# A nanobody against a cupin domain, substitution by substitution

Our starting design was a nanobody of 114 residues, and it had no confidently predicted position on its target, the (S)-ureidoglycine aminohydrolase cupin domain-containing protein from Hyphomicrobiales.

The target, possibly one domain of the full protein: MADIATPAVHSLRLQSSLKIGDGTPTGADNLYTDPAGELSVGYWVSDVTSMPVNYTEDEVCVILEGRVRLTAADGASETYGPGDHFFIPSGFSGTWETLEPIRKLYVIREKLTV

The starting nanobody: QVQLVESGGGLVQVGGSLRLSCVVSGSTFNPFKMGWYRQAPGKRREMVADIFIDGITVYAGSVKGRFTISRDNAKKTSYLQMNNVKPEDTGVYYCRLGFSMSYWGQGTQVTVSS

Structure prediction before any mutation:
């Protein structure tokens, strides 16, 4: 049995087994959340859809498959596809529009002390 | 359009139990993270418990072992079972959707009487 108090580097091997493109609803393969609940790492998938977003956390996204358009509240938009990576800061509000069934790696940080 | 409705708050004696519920309406997808926060008089809002779409749970140290968070993805509902309550558990309990969907409920008062 591995020593839980001394994590090894290989315990951070990030691989997603989630399916995309078959009507499967939004899903996540969350691989790590720290004990304080402030840092999460994993994979997120979605079929073609549009959802409003309002971030109180910081998020780094790496798009592995698919395509997304992010539109800010002021109407500015950007589209991201495979290989693109971007940062969504706390306070961002707008629309996440999945244009093609998507898989992303996420790193999410939310400071819970205010 | 998304609305969070808390219920189950009220007066409870020290050592007693209370169950809070939060129903999410107006959303067509399951929230990645559902959580409970609380604010005691004169204090900042603090995390109590989070539950991720894959069932992983995170608790504040002050409630670990006494509170249990759960969710029913079909009903888009989260539950907070509060056992062995203490005076310091008194406060307004807020349901929250996290991770890009930062919506808050109106809050439900929990008062622990000695």
């Amino acid at each position: 049995m591995a020593d839980i108090a001394t994590p090894a580097v290989h315990s951070l091997r990030l691989q997603s087994s989630l399916k995309i493109g078959d009507g499967t609803p939004t899903g996540a393969d969350n691989l790590y959340t720290d004990p304080a609940g402030e840092l999460s790492v994993g994979y997120w998938v979605s079929d073609v859809t549009s959802m409003p977003v309002n971030y109180t956390e910081d998020e780094v996204c790496v798009i592995l498959e698919g395509r997304v358009r992010l539109t800010a509240a002021d109407g500015a938009s950007e589209t991201y596809g495979p290989g693109d990576h971007f940062f969504i800061p706390s306070g961002f509000s707008g629309t996440w529009e999945t244009l093609e069934p998507i898989r992303k790696l996420y790193v999410i940080r939310e400071k819970l002390t205010v | 359009q998304v609305q969070l409705v808390e219920s189950g708050g009220g007066l409870v004696q020290v050592g007693g139990s209370l169950r809070l519920s939060c129903v999410v309406s107006g959303s067509t997808f399951n929230p990645f993270k559902m959580g409970w926060y609380r604010q005691a008089p004169g204090k900042r809002r603090e995390m109590v418990a989070d539950i991720f779409i894959d069932g992983i749970t995170v608790y504040a140290g002050s409630v670990k072992g006494r509170f249990t968070i759960s969710r029913d993805n079909a009903k888009k509902t989260s539950y907070l079972q509060m056992n062995n309550v203490k005076p310091e558990d008194t406060g307004v309990y807020y349901c929250r959707l996290g991770f890009s969907m930062s919506y808050w409920g109106q809050g439900t008062q929990v008062t622990v009487s000695s």

Nothing was measured in a lab; every structure and every effect came from computer prediction. A script chose the substitutions, and each mutant was built on and compared with the baseline, the best design up to that point. Numbering runs sequentially along each chain, without an antibody scheme, and all substitutions are in the binder.

## V58Y and M101H

We begin with V58Y in CDR2 and M101H in CDR3, where neither original residue had contacts we could trust. The mutant was a poorer predicted binder. Its placement remained uncertain too, so contacts could not explain why.

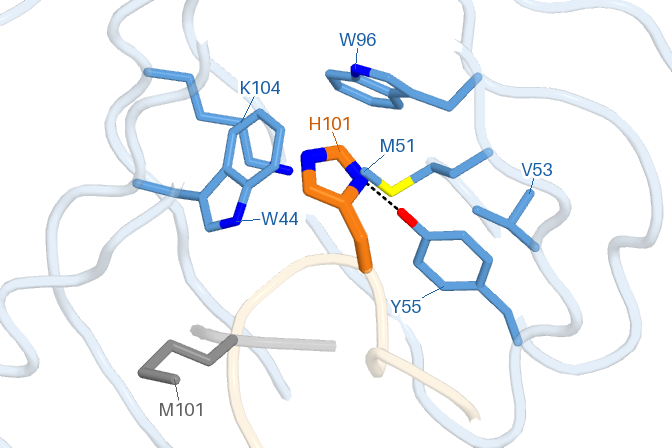
M101H near target W44, M51 and W96, with the old binder laid onto the new pose; the old side chain is gray, the new one orange and the target's residues blue. In every panel, a dashed line is a polar contact in that particular model; the description keeps to bonds found in a majority of the models.

## F52Y and R96A

With the start still unplaced, F52Y added a hydroxyl in CDR2 and R96A removed a positive charge from CDR3. Predicted affinity was lower. Again there was no reliable structure to interpret.

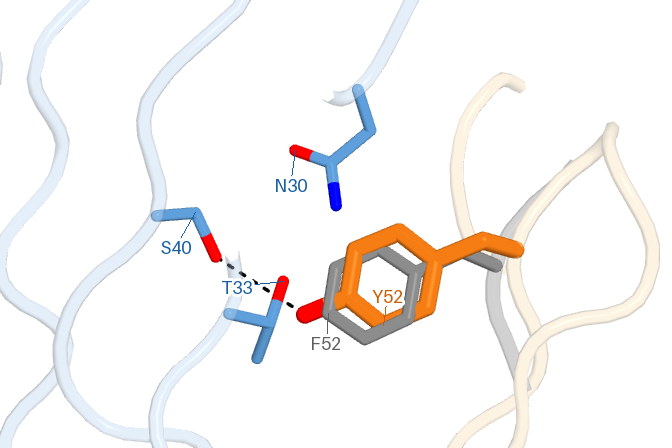
F52Y with target N30, T33 and S40.

## S100M

S100M replaced a small polar CDR3 residue that had no established partners. This substitution was expected to enhance affinity, and it became the baseline.

Now there was a pose to look at. The binder's M100 nestled against target W44, M51, V53, Y55 and W96, while its backbone hydrogen-bonded to the backbone of target N54 and to target E57. Methionine's long, flexible side chain probably filled a hydrophobic pocket beyond serine's reach, anchoring the loop.

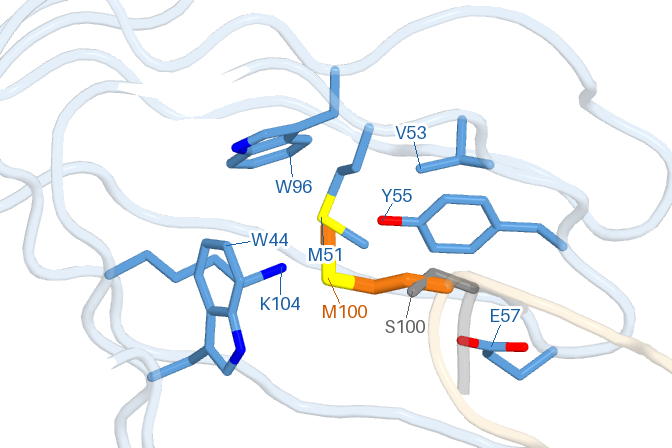
S100M among target W44, M51, V53, Y55, E57 and W96.

## D54N and M101T

In CDR2, the binder's D54 only grazed target N30, while in CDR3, M101 rested on target M51. D54N and M101T together were predicted to be beneficial, and both were carried forward.

The binder's new N54 packed against target N30 and hydrogen-bonded to its backbone; T101 just brushed target M51, P52 and N54. An amide can donate a hydrogen bond where a carboxylate cannot, which may have helped, although the two effects were not separated.

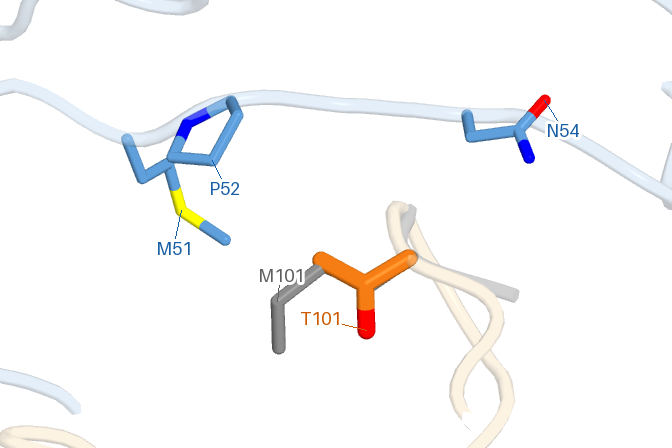
M101T beside target M51, P52 and N54.

## R96Q and T101Q

The binder's R96 had a hydrogen bond to target T56 and a salt bridge to target E110, whereas T101 had only its glancing contacts. Changing both to glutamine was expected to reduce affinity sharply. The pose became unreliable. Losing arginine's charge beside an acidic loop was the likelier cause, though T101Q may have contributed.

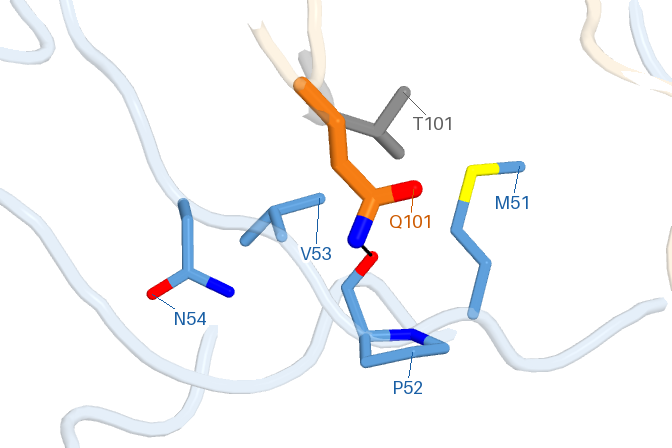
T101Q with target M51, P52, V53 and N54.

## F29L and F99I

Here two aromatic rings became aliphatic side chains. F29, in CDR1, had lain against target P25 and T26, and F99, in CDR3, against target W44, Y106 and I108. The result was a much poorer predicted binder, with no dependable placement. Hydrophobicity alone apparently did not suffice, and F99's flat ring may have mattered on those partly aromatic strands.

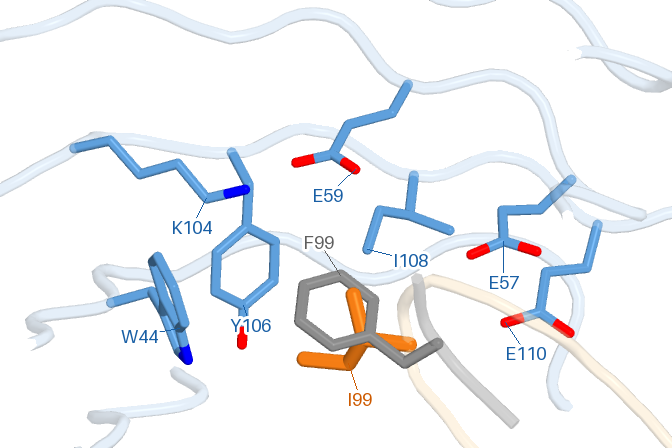
F99I with target W44, K104, Y106 and I108.

## N54D and M100G

N54D reversed the CDR2 substitution that met target N30, and M100G removed the side chain from the pocket around target W44 and W96. Predicted affinity was far lower, and the pose was lost. An earlier baseline had docked with D54, so suspicion fell mainly on glycine, which would empty the pocket and loosen the loop.

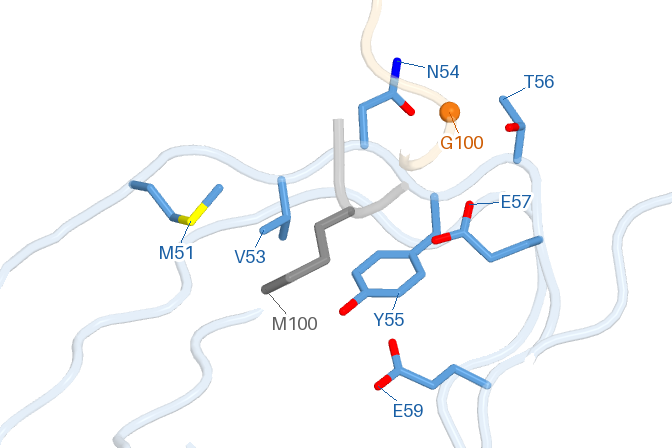
M100G with target M51, V53, N54, Y55 and E57, the variant laid onto the earlier design's pose.

## N30Y and F99T

The binder's N30, in CDR1, had no consistent partner, while F99 covered target W44, Y106 and I108. N30Y with F99T was predicted to be strongly deleterious. No trustworthy complex emerged. Small, polar threonine would cover that patch poorly, and both F99 replacements now pointed toward a need for the ring, though neither was tested alone.

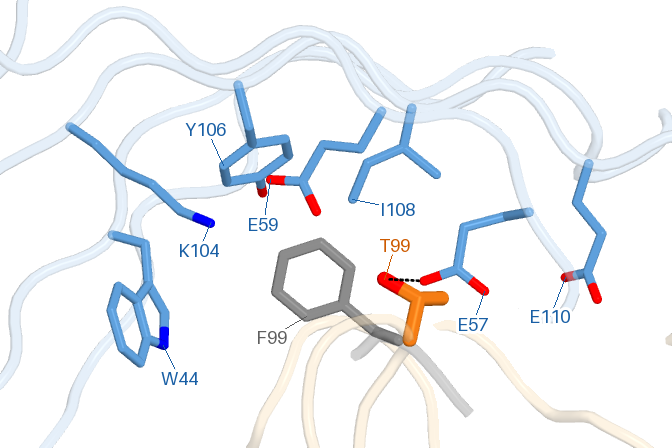
F99T with target W44, K104, Y106 and I108.

## F52T and I53F

This pair moved a ring one position along CDR2, where F52 had packed on target T33 and I53 on target A28. It was expected to hurt considerably.

The binder shifted: T52 met target G37, and F53 made only light contact with target N30 and T33. Elsewhere, the binder's F29 lost target T26 and its V58 lost target A36. The relocated bulk seemed to fit badly, disturbing CDR1 as well.

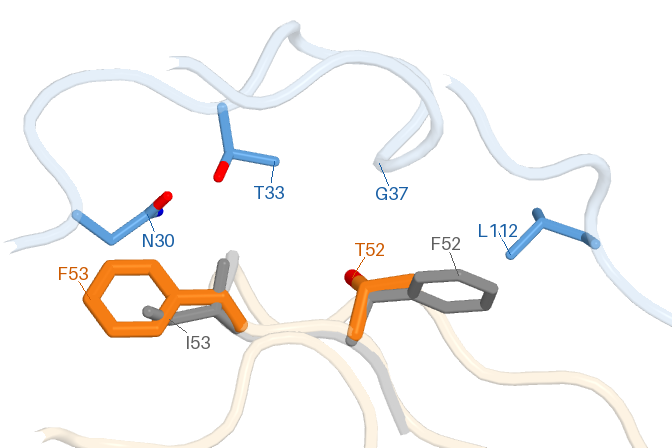
F52T and I53F with target N30, T33, G37 and L112, the old binder laid onto the new pose.

## F29Q and I56V

F29Q put a polar side chain where the ring met target P25 and T26, and I56V shortened a CDR2 residue that skimmed target N30 and T33. This mutant was a better predicted binder and took over as the baseline.

Q29 kept the contact with target T26, and V56 settled against target T33, perhaps because the smaller side chain fitted more snugly. We could not divide the credit, but position 29 evidently did not require a ring. That strengthened the case against F99I in the earlier pair.

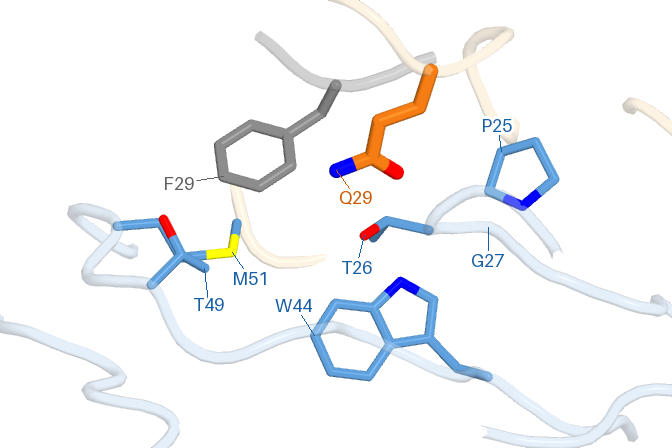
F29Q with target P25, T26, G27, W44 and M51.

## F32M and V56H

In CDR1, F32 contacted target N30, Y106 and I108; in CDR2, V56 sat on target T33. F32M with V56H was predicted to be about neutral, and the baseline stayed.

Yet the pose moved. M32 turned to target T26, G27, A28 and W44, and H56 hydrogen-bonded to target N30, including its backbone. The binder's Q29 traded target T26 for P25, its F52 traded target T33 and G37 for N30, and its I53 gained target A28. Gains and losses apparently cancelled.

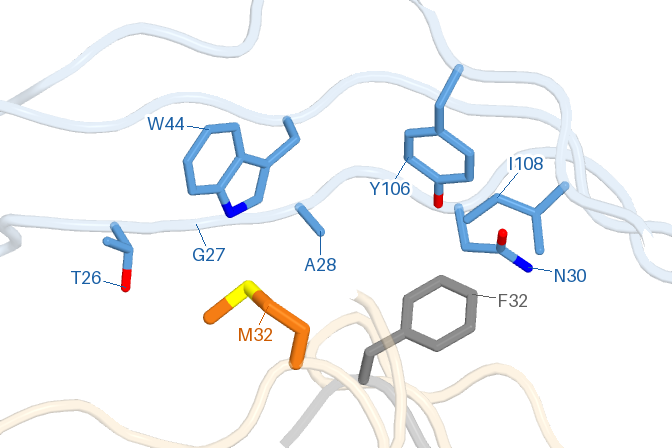
F32M with target T26, G27, A28, N30, W44, Y106 and I108.

## F52V

F52V, on its own, removed the ring lying across target T33 and G37. It was expected to reduce affinity.

Valine made only marginal contact with target N30 and T33, and the binder's N54 lost both its packing and its hydrogen bond with target N30. The ring probably helped seat CDR2 as a whole. Tyrosine and threonine had also appeared here in poorer predicted binders, albeit with other substitutions.

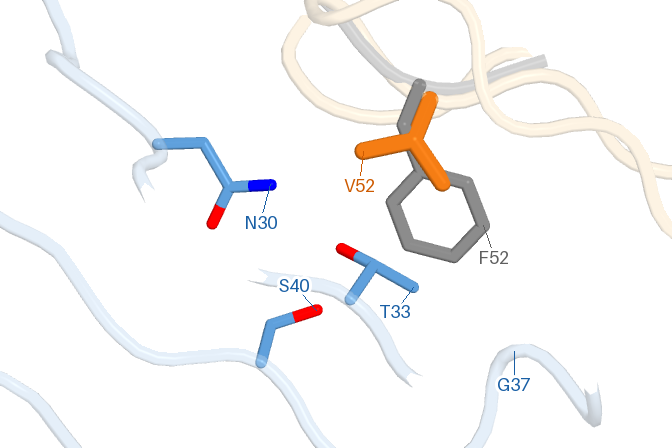
F52V with target N30, T33, G37 and S40.

## K33R

The binder's K33, in CDR1, formed a salt bridge with target E110, and K33R preserved its charge. Predicted affinity was lower. Arginine made the same salt bridge, so the contacts left the difference unexplained; its broader tip may simply have fitted less well.

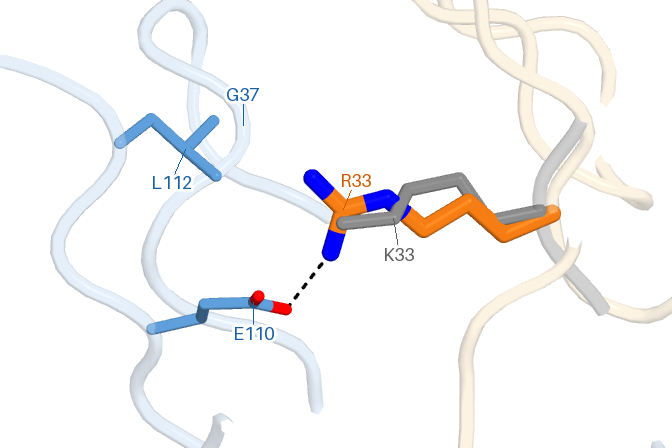
K33R with target G37, E110 and L112.

## N30V and P31L

Neither N30 nor P31 of the binder's CDR1 touched the target consistently. N30V with P31L was expected to help, and both entered the baseline.

V30 packed on target G27 and A28, and the binder's Q29 moved from target T26 to M51. L31 still had no steady partner. Valine plausibly suited the exposed surface of those small residues, but removing proline could also have let the loop adjust.

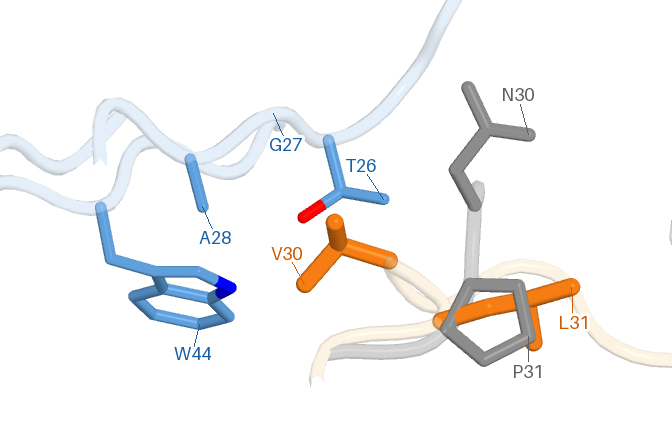
N30V and P31L with target T26, G27, A28 and W44, the old binder laid onto the new pose.

## V30P and I53V

V30P changed the residue on target G27 and A28, while I53V trimmed one at the fringe of target A28 and N30. The pair was predicted to be deleterious. P30 merely brushed target T26, and V53 packed on that same threonine. Proline's constrained backbone may have drawn CDR1 away from the strand, at a cost the new contact did not repay.

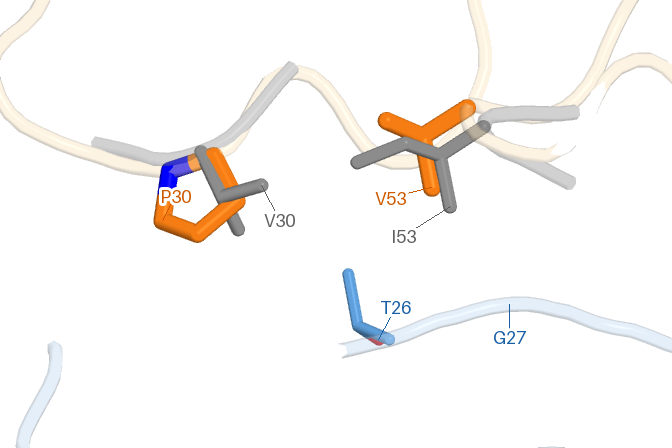
V30P and I53V with target T26 and G27, the old binder laid onto the new pose.

## T28M and R96P

The binder's T28, in CDR1, lightly touched target P25 and T26, and R96 was hydrogen-bonded to target T56. T28M with R96P gave a far poorer predicted binder that could not be placed reliably. Proline would remove the charge and hydrogen bond and might distort the base of CDR3. Every R96 replacement had lowered predicted affinity, though always alongside another substitution.

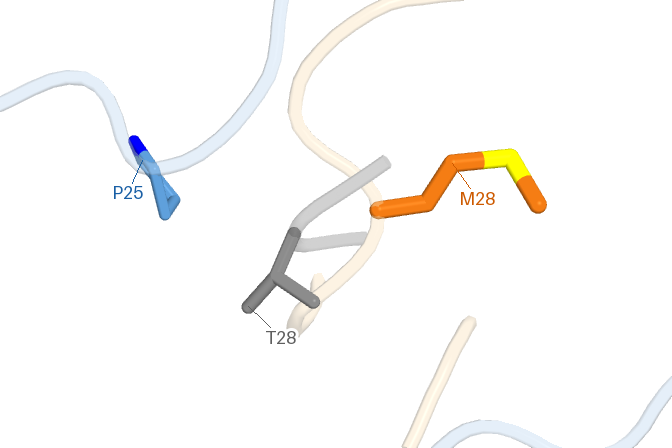
T28M beside target P25, the variant laid onto the earlier design's pose.

## What the predictions favor for this target

The best design carried F29Q, N30V, P31L, D54N, I56V, S100M and M101T. It was a far better predicted binder than the start, with a confidently modelled interface.

Its sequence: QVQLVESGGGLVQVGGSLRLSCVVSGSTQVLFKMGWYRQAPGKRREMVADIFINGVTVYAGSVKGRFTISRDNAKKTSYLQMNNVKPEDTGVYYCRLGFMTSYWGQGTQVTVSS

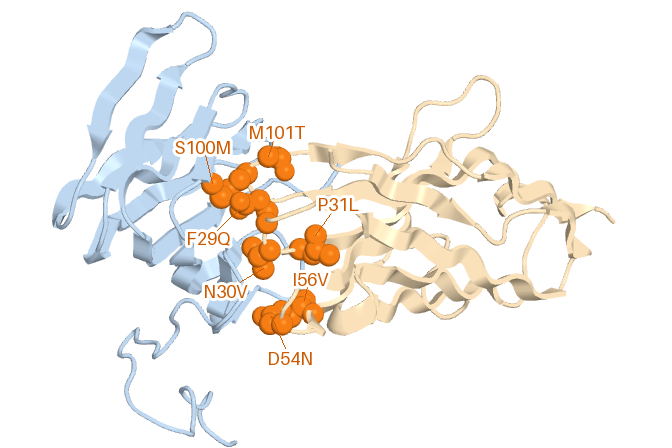
The whole final complex, with the target pale blue, the binder pale orange and the side chains that differ from the start as orange spheres.

Above all, the predictions favor a hydrophobic anchor in CDR3: methionine at 100 among target W44, M51, V53, Y55 and W96, with its backbone bonded to target N54 and E57. Beside it, they favor phenylalanine at 99 on target W44, Y106 and I108, a patch that the binder's F32 partly shares. For polar contacts, they favor lysine at 33 opposite target E110 and, less certainly, arginine at 96 by target T56.

In CDR2, they favor phenylalanine at 52 over target T33 and G37, accompanied by asparagine at 54 on target N30 and valines at 56 and 58 on target T33 and A36. In CDR1, they favor valine at 30 on target G27 and A28, and accommodate glutamine at 29 by target M51. The evidence for positions 29, 30, 54 and 56 came only from paired substitutions.

They argue against shrinking the side chains at 52, 99 or 100, placing proline at 30 or 96, and assuming that arginine can stand in for lysine at 33.